The target is dihydroneopterin aldolase, a bacterial enzyme of folate biosynthesis. The site combines loops bearing exposed nonpolar side chains with a helical surface edged by charged residues.

Target sequence: MDRIFIDELRVEAWVGIYPRERGARQTIELNLEFGVPDAAAQHDDIADTIDYAEVIARIRKELGERHFNLLETLGEFVVAMLTEDFGAPWVKISIAKTGVARGVKRVGVAIERGKLA

The starting binder is a helical minibinder of 70 residues: SEEERLEELAQVKKMLEDLNGNYEYLEDYYERLIKTSDDPERYEELEETLKEHYEKGKARFEKMIRELEQ

Here is the predicted structure of the unmutated complex.
Amino acid sequence: MDRIFIDELRVEAWVGIYPRERGARQTIELNLEFGVPDAAAQHDDIADTIDYAEVIARIRKELGERHFNLLETLGEFVVAMLTEDFGAPWVKISIAKTGVARGVKRVGVAIERGKLA
Amino acid sequence: SEEERLEELAQVKKMLEDLNGNYEYLEDYYERLIKTSDDPERYEELEETLKEHYEKGKARFEKMIRELEQ
Repeated sequence: MDRIFIDELRVEAWVGIYPRERGARQTIELNLEFGVPDAAAQHDDIADTIDYAEVIARIRKELGERHFNLLETLGEFVVAMLTEDFGAPWVKISIAKTGVARGVKRVGVAIERGKLA
Repeated sequence: SEEERLEELAQVKKMLEDLNGNYEYLEDYYERLIKTSDDPERYEELEETLKEHYEKGKARFEKMIRELEQ
């Protein structure tokens, strides 16, 4: 199965349950990897693949408009969007934020869903 | 100070409002996926977890509000 990857996608977002985390936008770093339907390799047709530019635009829109309390909730939403709205048969993501604690560069979640063919 | 307390109170109330709105959006999204997805049980489980986190977060903010109003 062919895979598309989007590395180090940075989005300014509101994430967290502590007042200080809601007082300012945080830089969230996403790393995305997802499969494309096998039919895309059989036809040179954009309708048979996943448009990664639309994926990026949708993520920026949703994270810019919504306040998530937990990175886990944000992560499951992104996975659902990729699998259900974009039709990815397999998805692996990581989502992280920085400046969370002294001595910690970043804290994040990683989620993998679906089947590699 | 009193000014800091009032500012924090207003911020926590806004966070509760945002929590409510996000819960409604995601609950509605997952309800639609339950009806259309090939794996509706996945989204039933996500909705259940979302509700548990929502109730805990709501209780946390409500407690903070009560303490700040004292």

All structures and binding outcomes here are computational estimates, and none has been measured. Each mutant is built on the incumbent, the best design so far, and compared with it.

## Mutant 1

Does D18Q/M64E strengthen or weaken the complex with the target?

Prediction: It does neither, and the starting design remains the incumbent. On binder helix 1, Asp18 forms a salt bridge with target Arg22 and touches His67, whereas Gln18 hydrogen-bonds to that histidine. On helix 2, Met64 rests against target Pro19, whereas Glu64 pairs with target Arg22. Binder Met15 also loses target Ile17. One salt bridge may simply stand in for the other.

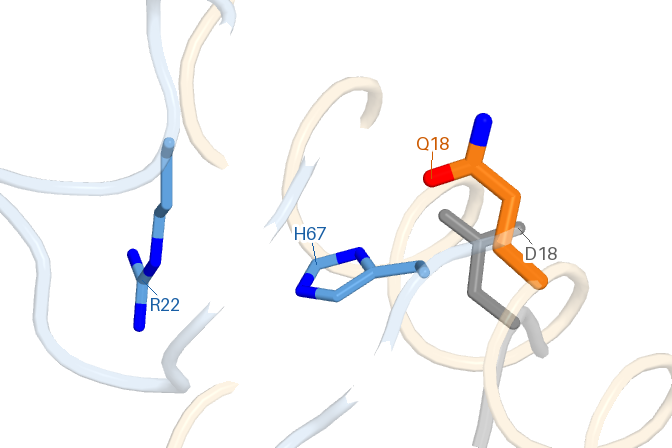
D18Q beside target Arg22 and His67, with the old side chain gray, the new one orange and target residues blue. The close-ups each come from a single predicted structure, whose polar contacts are dashed; the text follows the consensus of the predictions, so the two can differ.

## Mutant 2

Is there any binding benefit from L26Y/Y29F?

Prediction: None, and the pair is a large computed liability. On helix 1, Tyr26 keeps leucine's contact with target Phe77 and adds Arg66 and Phe68. Binder Phe29 keeps target Phe77 and gains Ala80 but, lacking a hydroxyl, loses the hydrogen bond to Asp85. Crowding at 26 or that lost bond could be responsible.

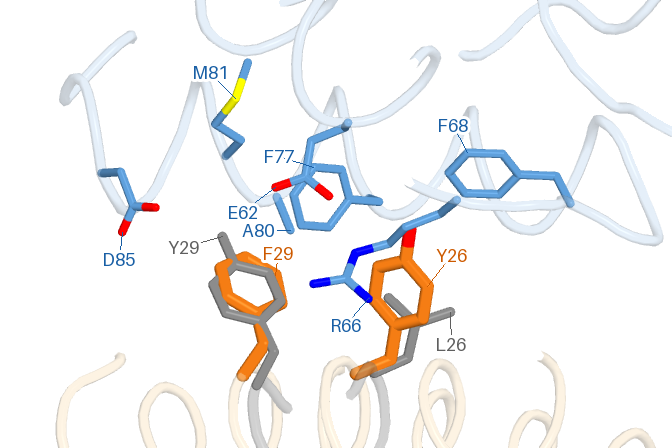
L26Y/Y29F with target Arg66, Phe68, Phe77, Ala80 and Asp85.

## Mutant 3

What is the verdict on E7W/Y25F: a help, a hindrance or neither?

Prediction: A help to modelled binding, making this the incumbent. On helix 1, Glu7 has no consistent partner, while Trp7 grazes target Pro19, Arg20 and Gly23. Binder Phe25 gives up tyrosine's hydrogen bond to target Glu62 but stays against Arg66 and Phe77. Binder Glu8 and Val12 now meet target Pro19, and binder Lys14 meets target Arg22. Closer packing along the start of the helix may explain the gain, though neither mutation can be credited alone.

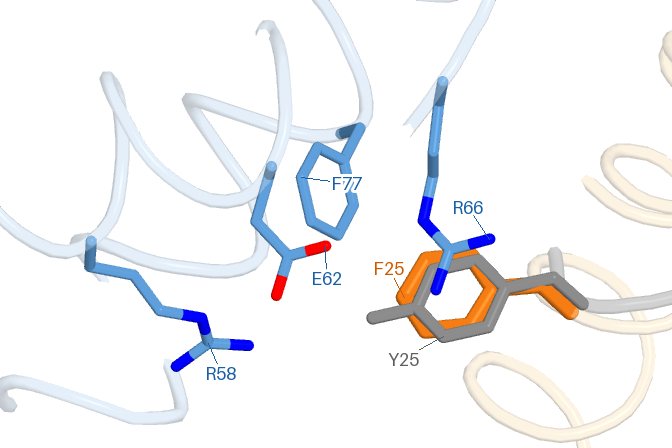
Y25F with target Arg58, Glu62, Arg66 and Phe77.

## Mutant 4

Is binding preserved in the M15Q/L46H mutant?

Prediction: No, it is expected to fall sharply. Met15 on helix 1 nestles among target Ile17, Tyr18, Pro19, Arg22 and His67. Glutamine keeps only the last two, hydrogen-bonding to the arginine. On helix 2, Leu46 touches target Glu76, but histidine finds no lasting partner. The binder moves, and its Glu8 and Val12 leave target Pro19. Making two nonpolar contact residues polar probably costs more than the new polar contacts repay.

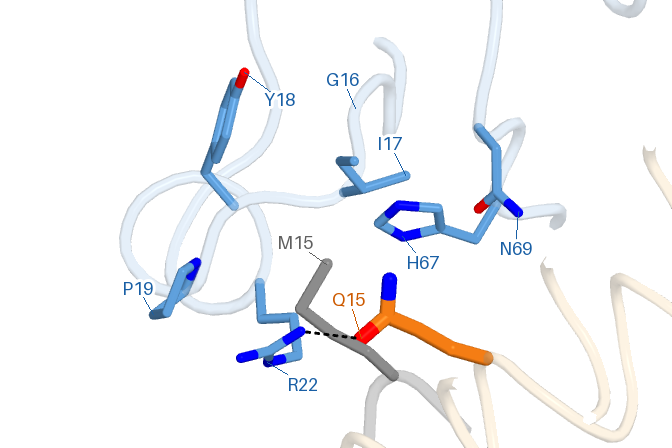
M15Q with target Ile17, Tyr18, Pro19, Arg22 and His67.

## Mutant 5

Is the Q11M mutant better than the incumbent, worse or the same?

Prediction: About the same in computed binding, so it is not kept. Gln11 on helix 1 lies against target Pro19, while methionine lies against target Arg22. Binder Phe61 also loses target Asn69. The exchange appears to be roughly even.

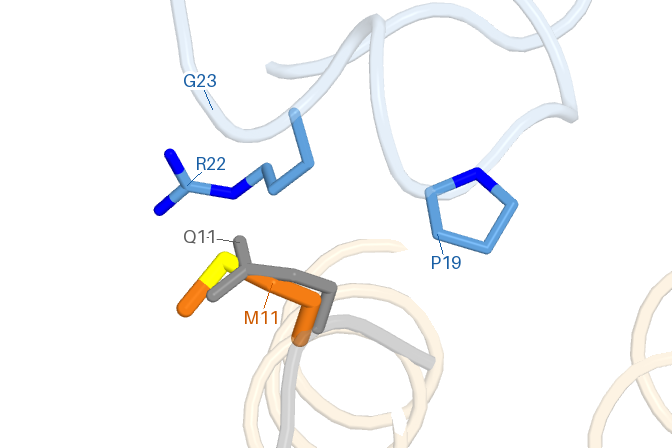
Q11M with target Pro19, Arg22 and Gly23.

## Mutant 6

Does M15I strengthen or weaken the complex?

Prediction: It weakens the modelled complex. Binder Ile15 retains only target Arg22, losing Ile17, Tyr18, Pro19 and His67, and binder Glu8, Lys14 and Asp18 also shed contacts. Isoleucine is nonpolar but shorter and branched near the backbone, which suggests that this patch needs methionine's reach and flexibility.

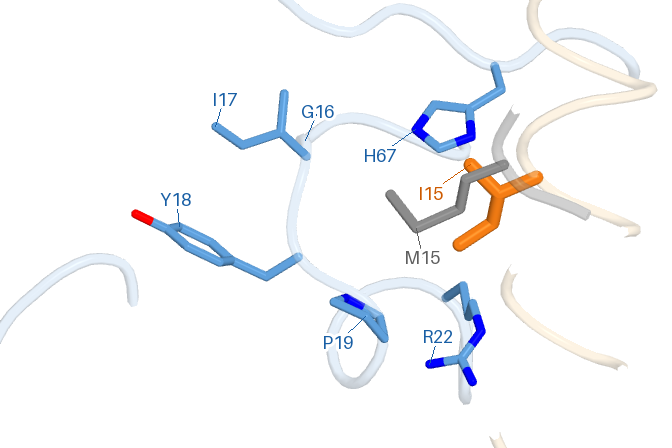
M15I with target Ile17, Tyr18, Pro19, Arg22 and His67.

## Mutant 7

Does L33R bring any binding benefit?

Prediction: Yes, a predicted benefit, and this becomes the incumbent. Leu33 on helix 1 sits against target Glu84, which arginine only brushes. The binder settles differently: its Trp7 lies against target Arg20, its Lys14 hydrogen-bonds to the backbone of target Glu65, and its Met15 reaches target Trp14. Binder Lys14 and Met15 both leave target Arg22. A positive charge plausibly suits the acidic neighbour, but the gain may owe as much to the repositioning.

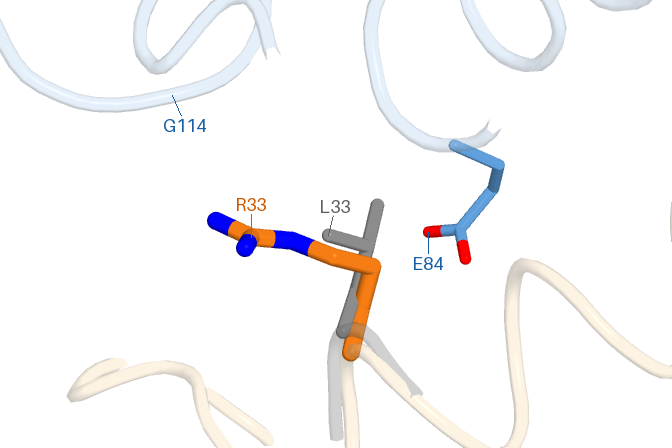
L33R with target Glu84 and Gly114, the old binder overlaid on the new pose.

## Mutant 8

Is Q11E/D18M a help, a hindrance or neither?

Prediction: A major hindrance to expected binding. In the incumbent's helix 1, Gln11 skims target Trp14, Pro19 and Arg22, while binder Asp18 touches target Arg66 and His67 and hydrogen-bonds to the latter's backbone. The mutant cannot be placed reliably, so its contacts are unknown. Losing the aspartate's hydrogen bond is a plausible cause, but the added charge at 11 could also matter.

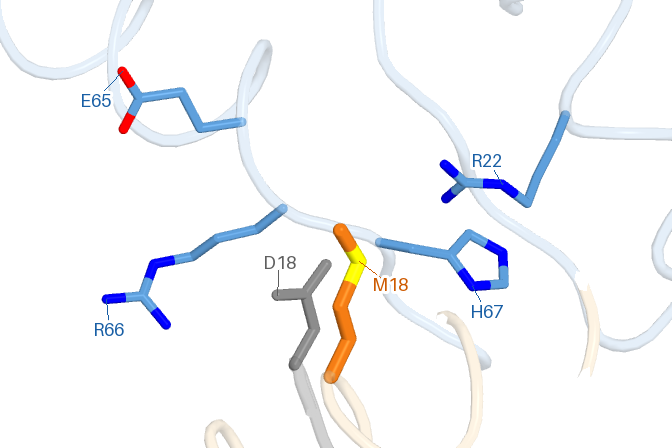
D18M with target Arg22, Glu65, Arg66 and His67.

## Mutant 9

Is binding preserved with G57M?

Prediction: Yes, computed binding is essentially unchanged, and the incumbent stays. Gly57 on helix 2 makes no persistent contact, whereas methionine reaches target Ile17 and Asn69. The contacts do not explain why this extra packing earns nothing.

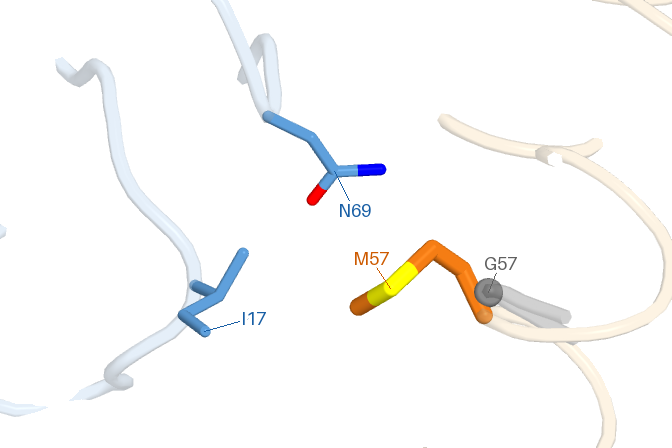
G57M with target Ile17 and Asn69.

## Mutant 10

Does L26P/Y29F bind better than the incumbent, worse or the same?

Prediction: Far worse, as modelled. Binder Leu26 touches target Glu76, and binder Tyr29 lies across target Ala80, Thr83 and Glu84. No trustworthy arrangement emerges for the mutant. Proline lacks the backbone hydrogen that a helix uses for bonding and may disrupt helix 1, although its effect cannot be separated from that of Y29F.

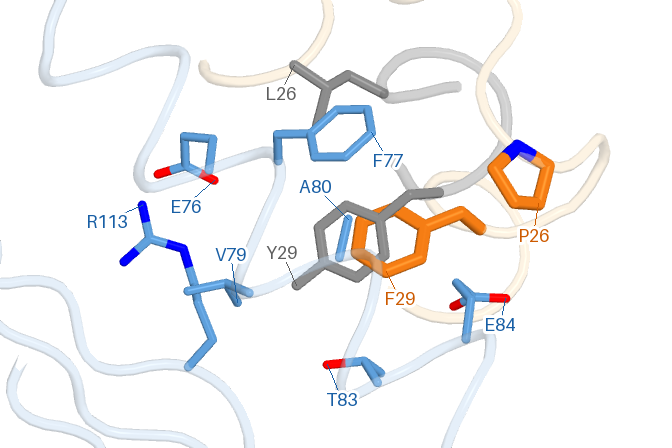
L26P/Y29F overlaid on the earlier design's pose, with target Glu76, Ala80, Thr83 and Glu84.

## Mutant 11

Does D18H make the complex stronger or weaker?

Prediction: Weaker, by computation. Binder His18 still touches target Arg66 and His67 but lacks aspartate's hydrogen bond to the His67 backbone. Binder Lys14 loses its bond to target Glu65 and sits near the similarly charged target Arg22, while binder Met15 loses target Trp14. A small, negative hydrogen-bond acceptor seems to suit this loop better than a ring.

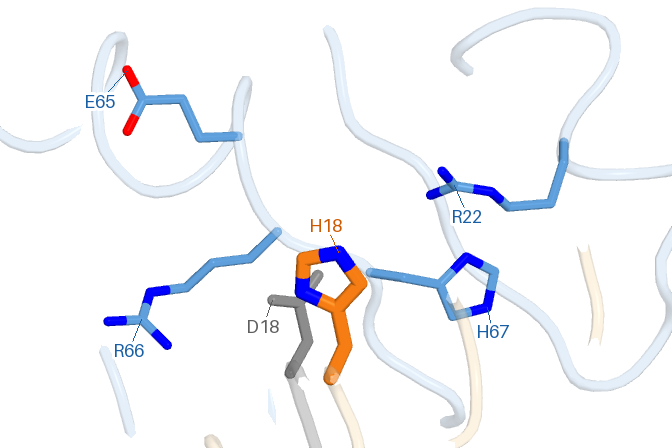
D18H with target Arg22, Glu65, Arg66 and His67.

## Mutant 12

Is any binding benefit gained from K14R/D38S?

Prediction: None, and the predicted penalty is large. Lys14 on helix 1 touches target Trp14 and bonds to the backbone of target Glu65. Arginine does neither and brings its positive charge near target Arg22. In the binder's loop, Ser38 replaces aspartate's salt bridge to target Lys115 with a hydrogen bond. Both mutations look electrostatically unfavorable, and either could dominate.

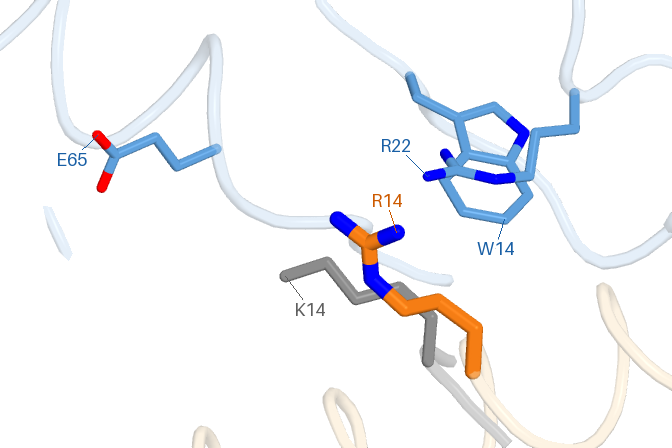
K14R with target Trp14, Arg22 and Glu65.

## Mutant 13

What is the verdict on Q11M now that the binder carries Arg33: help, hindrance or neither?

Prediction: Neither, really, for modelled binding, so glutamine stays. Binder Gln11 lightly contacts target Trp14, Pro19 and Arg22, and methionine just grazes the proline. A second neutral result suggests that little depends on which of these side chains is present.

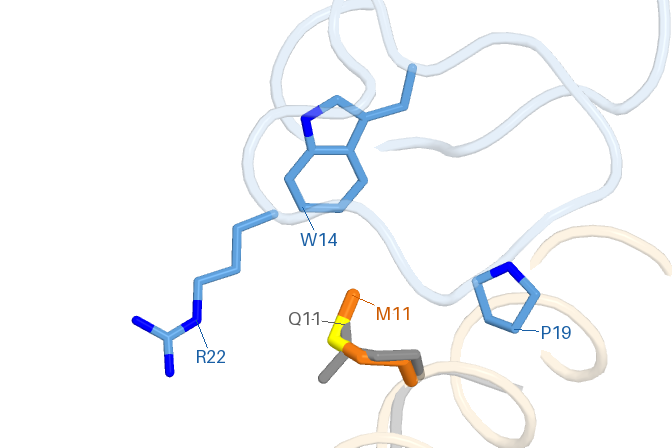
Q11M with target Trp14, Pro19 and Arg22.

## Mutant 14

Does the N22R/R42Y mutant preserve binding?

Prediction: No, expected binding is greatly reduced. Asn22 on helix 1 hydrogen-bonds to target Arg66 and the His67 backbone and touches Phe68. Arg42 on helix 2 sits near target Arg113, another positive charge. The mutant's placement is too uncertain to give contacts. Tyrosine should remove that repulsion, so a long, positive side chain beside target Arg66 is the likelier culprit, though it is not tested alone.

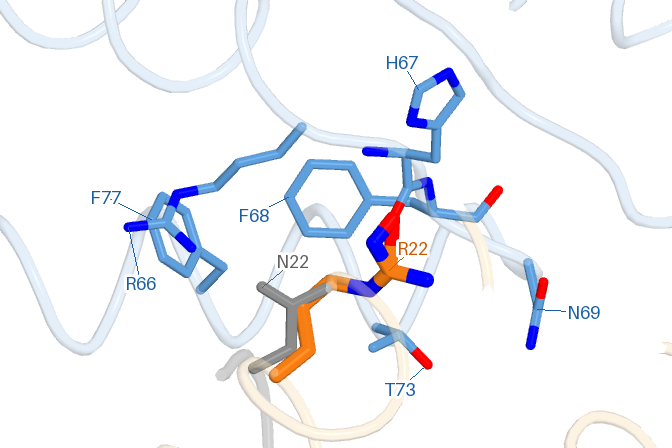
N22R with target Arg66, His67 and Phe68.

## Mutant 15

Is Y29L better, worse or the same for binding?

Prediction: Far worse than the incumbent, as computed. Binder Leu29 keeps tyrosine's contacts with target Ala80 and Glu84 but loses Thr83. Binder Asp18 also loses target Arg66, and binder Tyr43 loses target Arg113. Leucine's branched shape may seat poorly against the target helix and disturb contacts farther away.

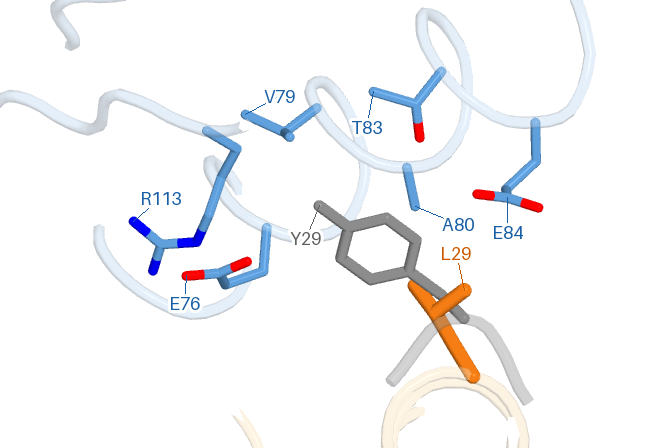
Y29L with target Ala80, Thr83, Glu84 and Arg113.

## Mutant 16

Does Y29A strengthen or weaken the complex?

Prediction: It strengthens the modelled complex, and the mutant becomes the incumbent. Binder Ala29 touches only target Glu84, giving up Ala80 and Thr83, so its contacts alone do not explain the gain. Because alanine also loses target Thr83, that loss by itself cannot account for leucine's result. Perhaps a methyl group lets the helices settle together, while a flat ring is tolerated and a branched chain gets in the way.

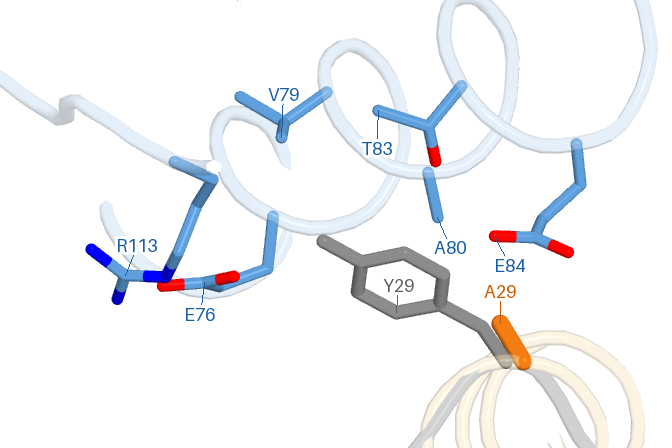
Y29A with target Ala80, Thr83 and Glu84.

## What the target wants

The best design carries E7W/Y25F/Y29A/L33R and is predicted to bind far better than the start, with a confidently modelled interface: SEEERLWELAQVKKMLEDLNGNYEFLEDAYERRIKTSDDPERYEELEETLKEHYEKGKARFEKMIRELEQ

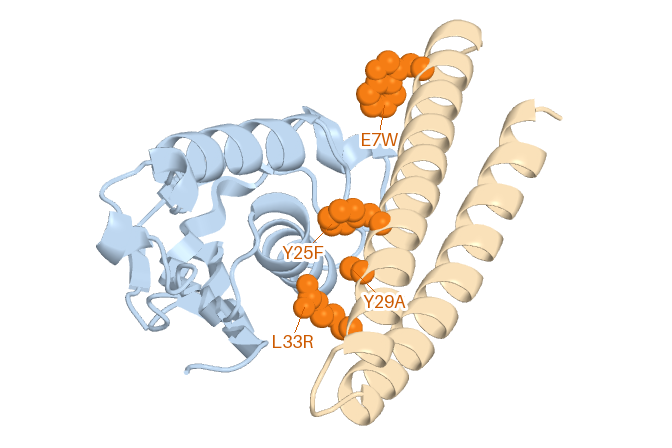
The final complex, with the target pale blue, the binder pale orange and the side chains of E7W/Y25F/Y29A/L33R as orange spheres.

The predictions favor an interface carried mainly by binder helix 1. Position 15 suits a long, flexible, nonpolar methionine, which spans target Trp14, Ile17, Tyr18, Pro19 and His67. Nearby, binder Lys14, Asp18 and Asn22 supply hydrogen bonds to the target backbone at Glu65 and His67. Binder Trp7 and Phe25 are favored as a pair, the first against target Arg20 and the second against target Phe77, Ala80 and Met81.

Farther along, the predictions favor a small alanine at 29 and a positive arginine at 33, which in the final model joins binder Arg32 in salt bridges to target Glu84. Binder Asp38 pairs with target Lys115, and helix 2 adds supporting contacts.

Methionine at binder position 11 or 57 offers no predicted gain. The single mutations to avoid are isoleucine at 15, histidine at 18 and leucine at 29. Evidence from double mutants also cautions, less directly, against polar residues at 15 and 46, proline or tyrosine at 26, arginine at 14 or 22, and removing the negative charge at 38.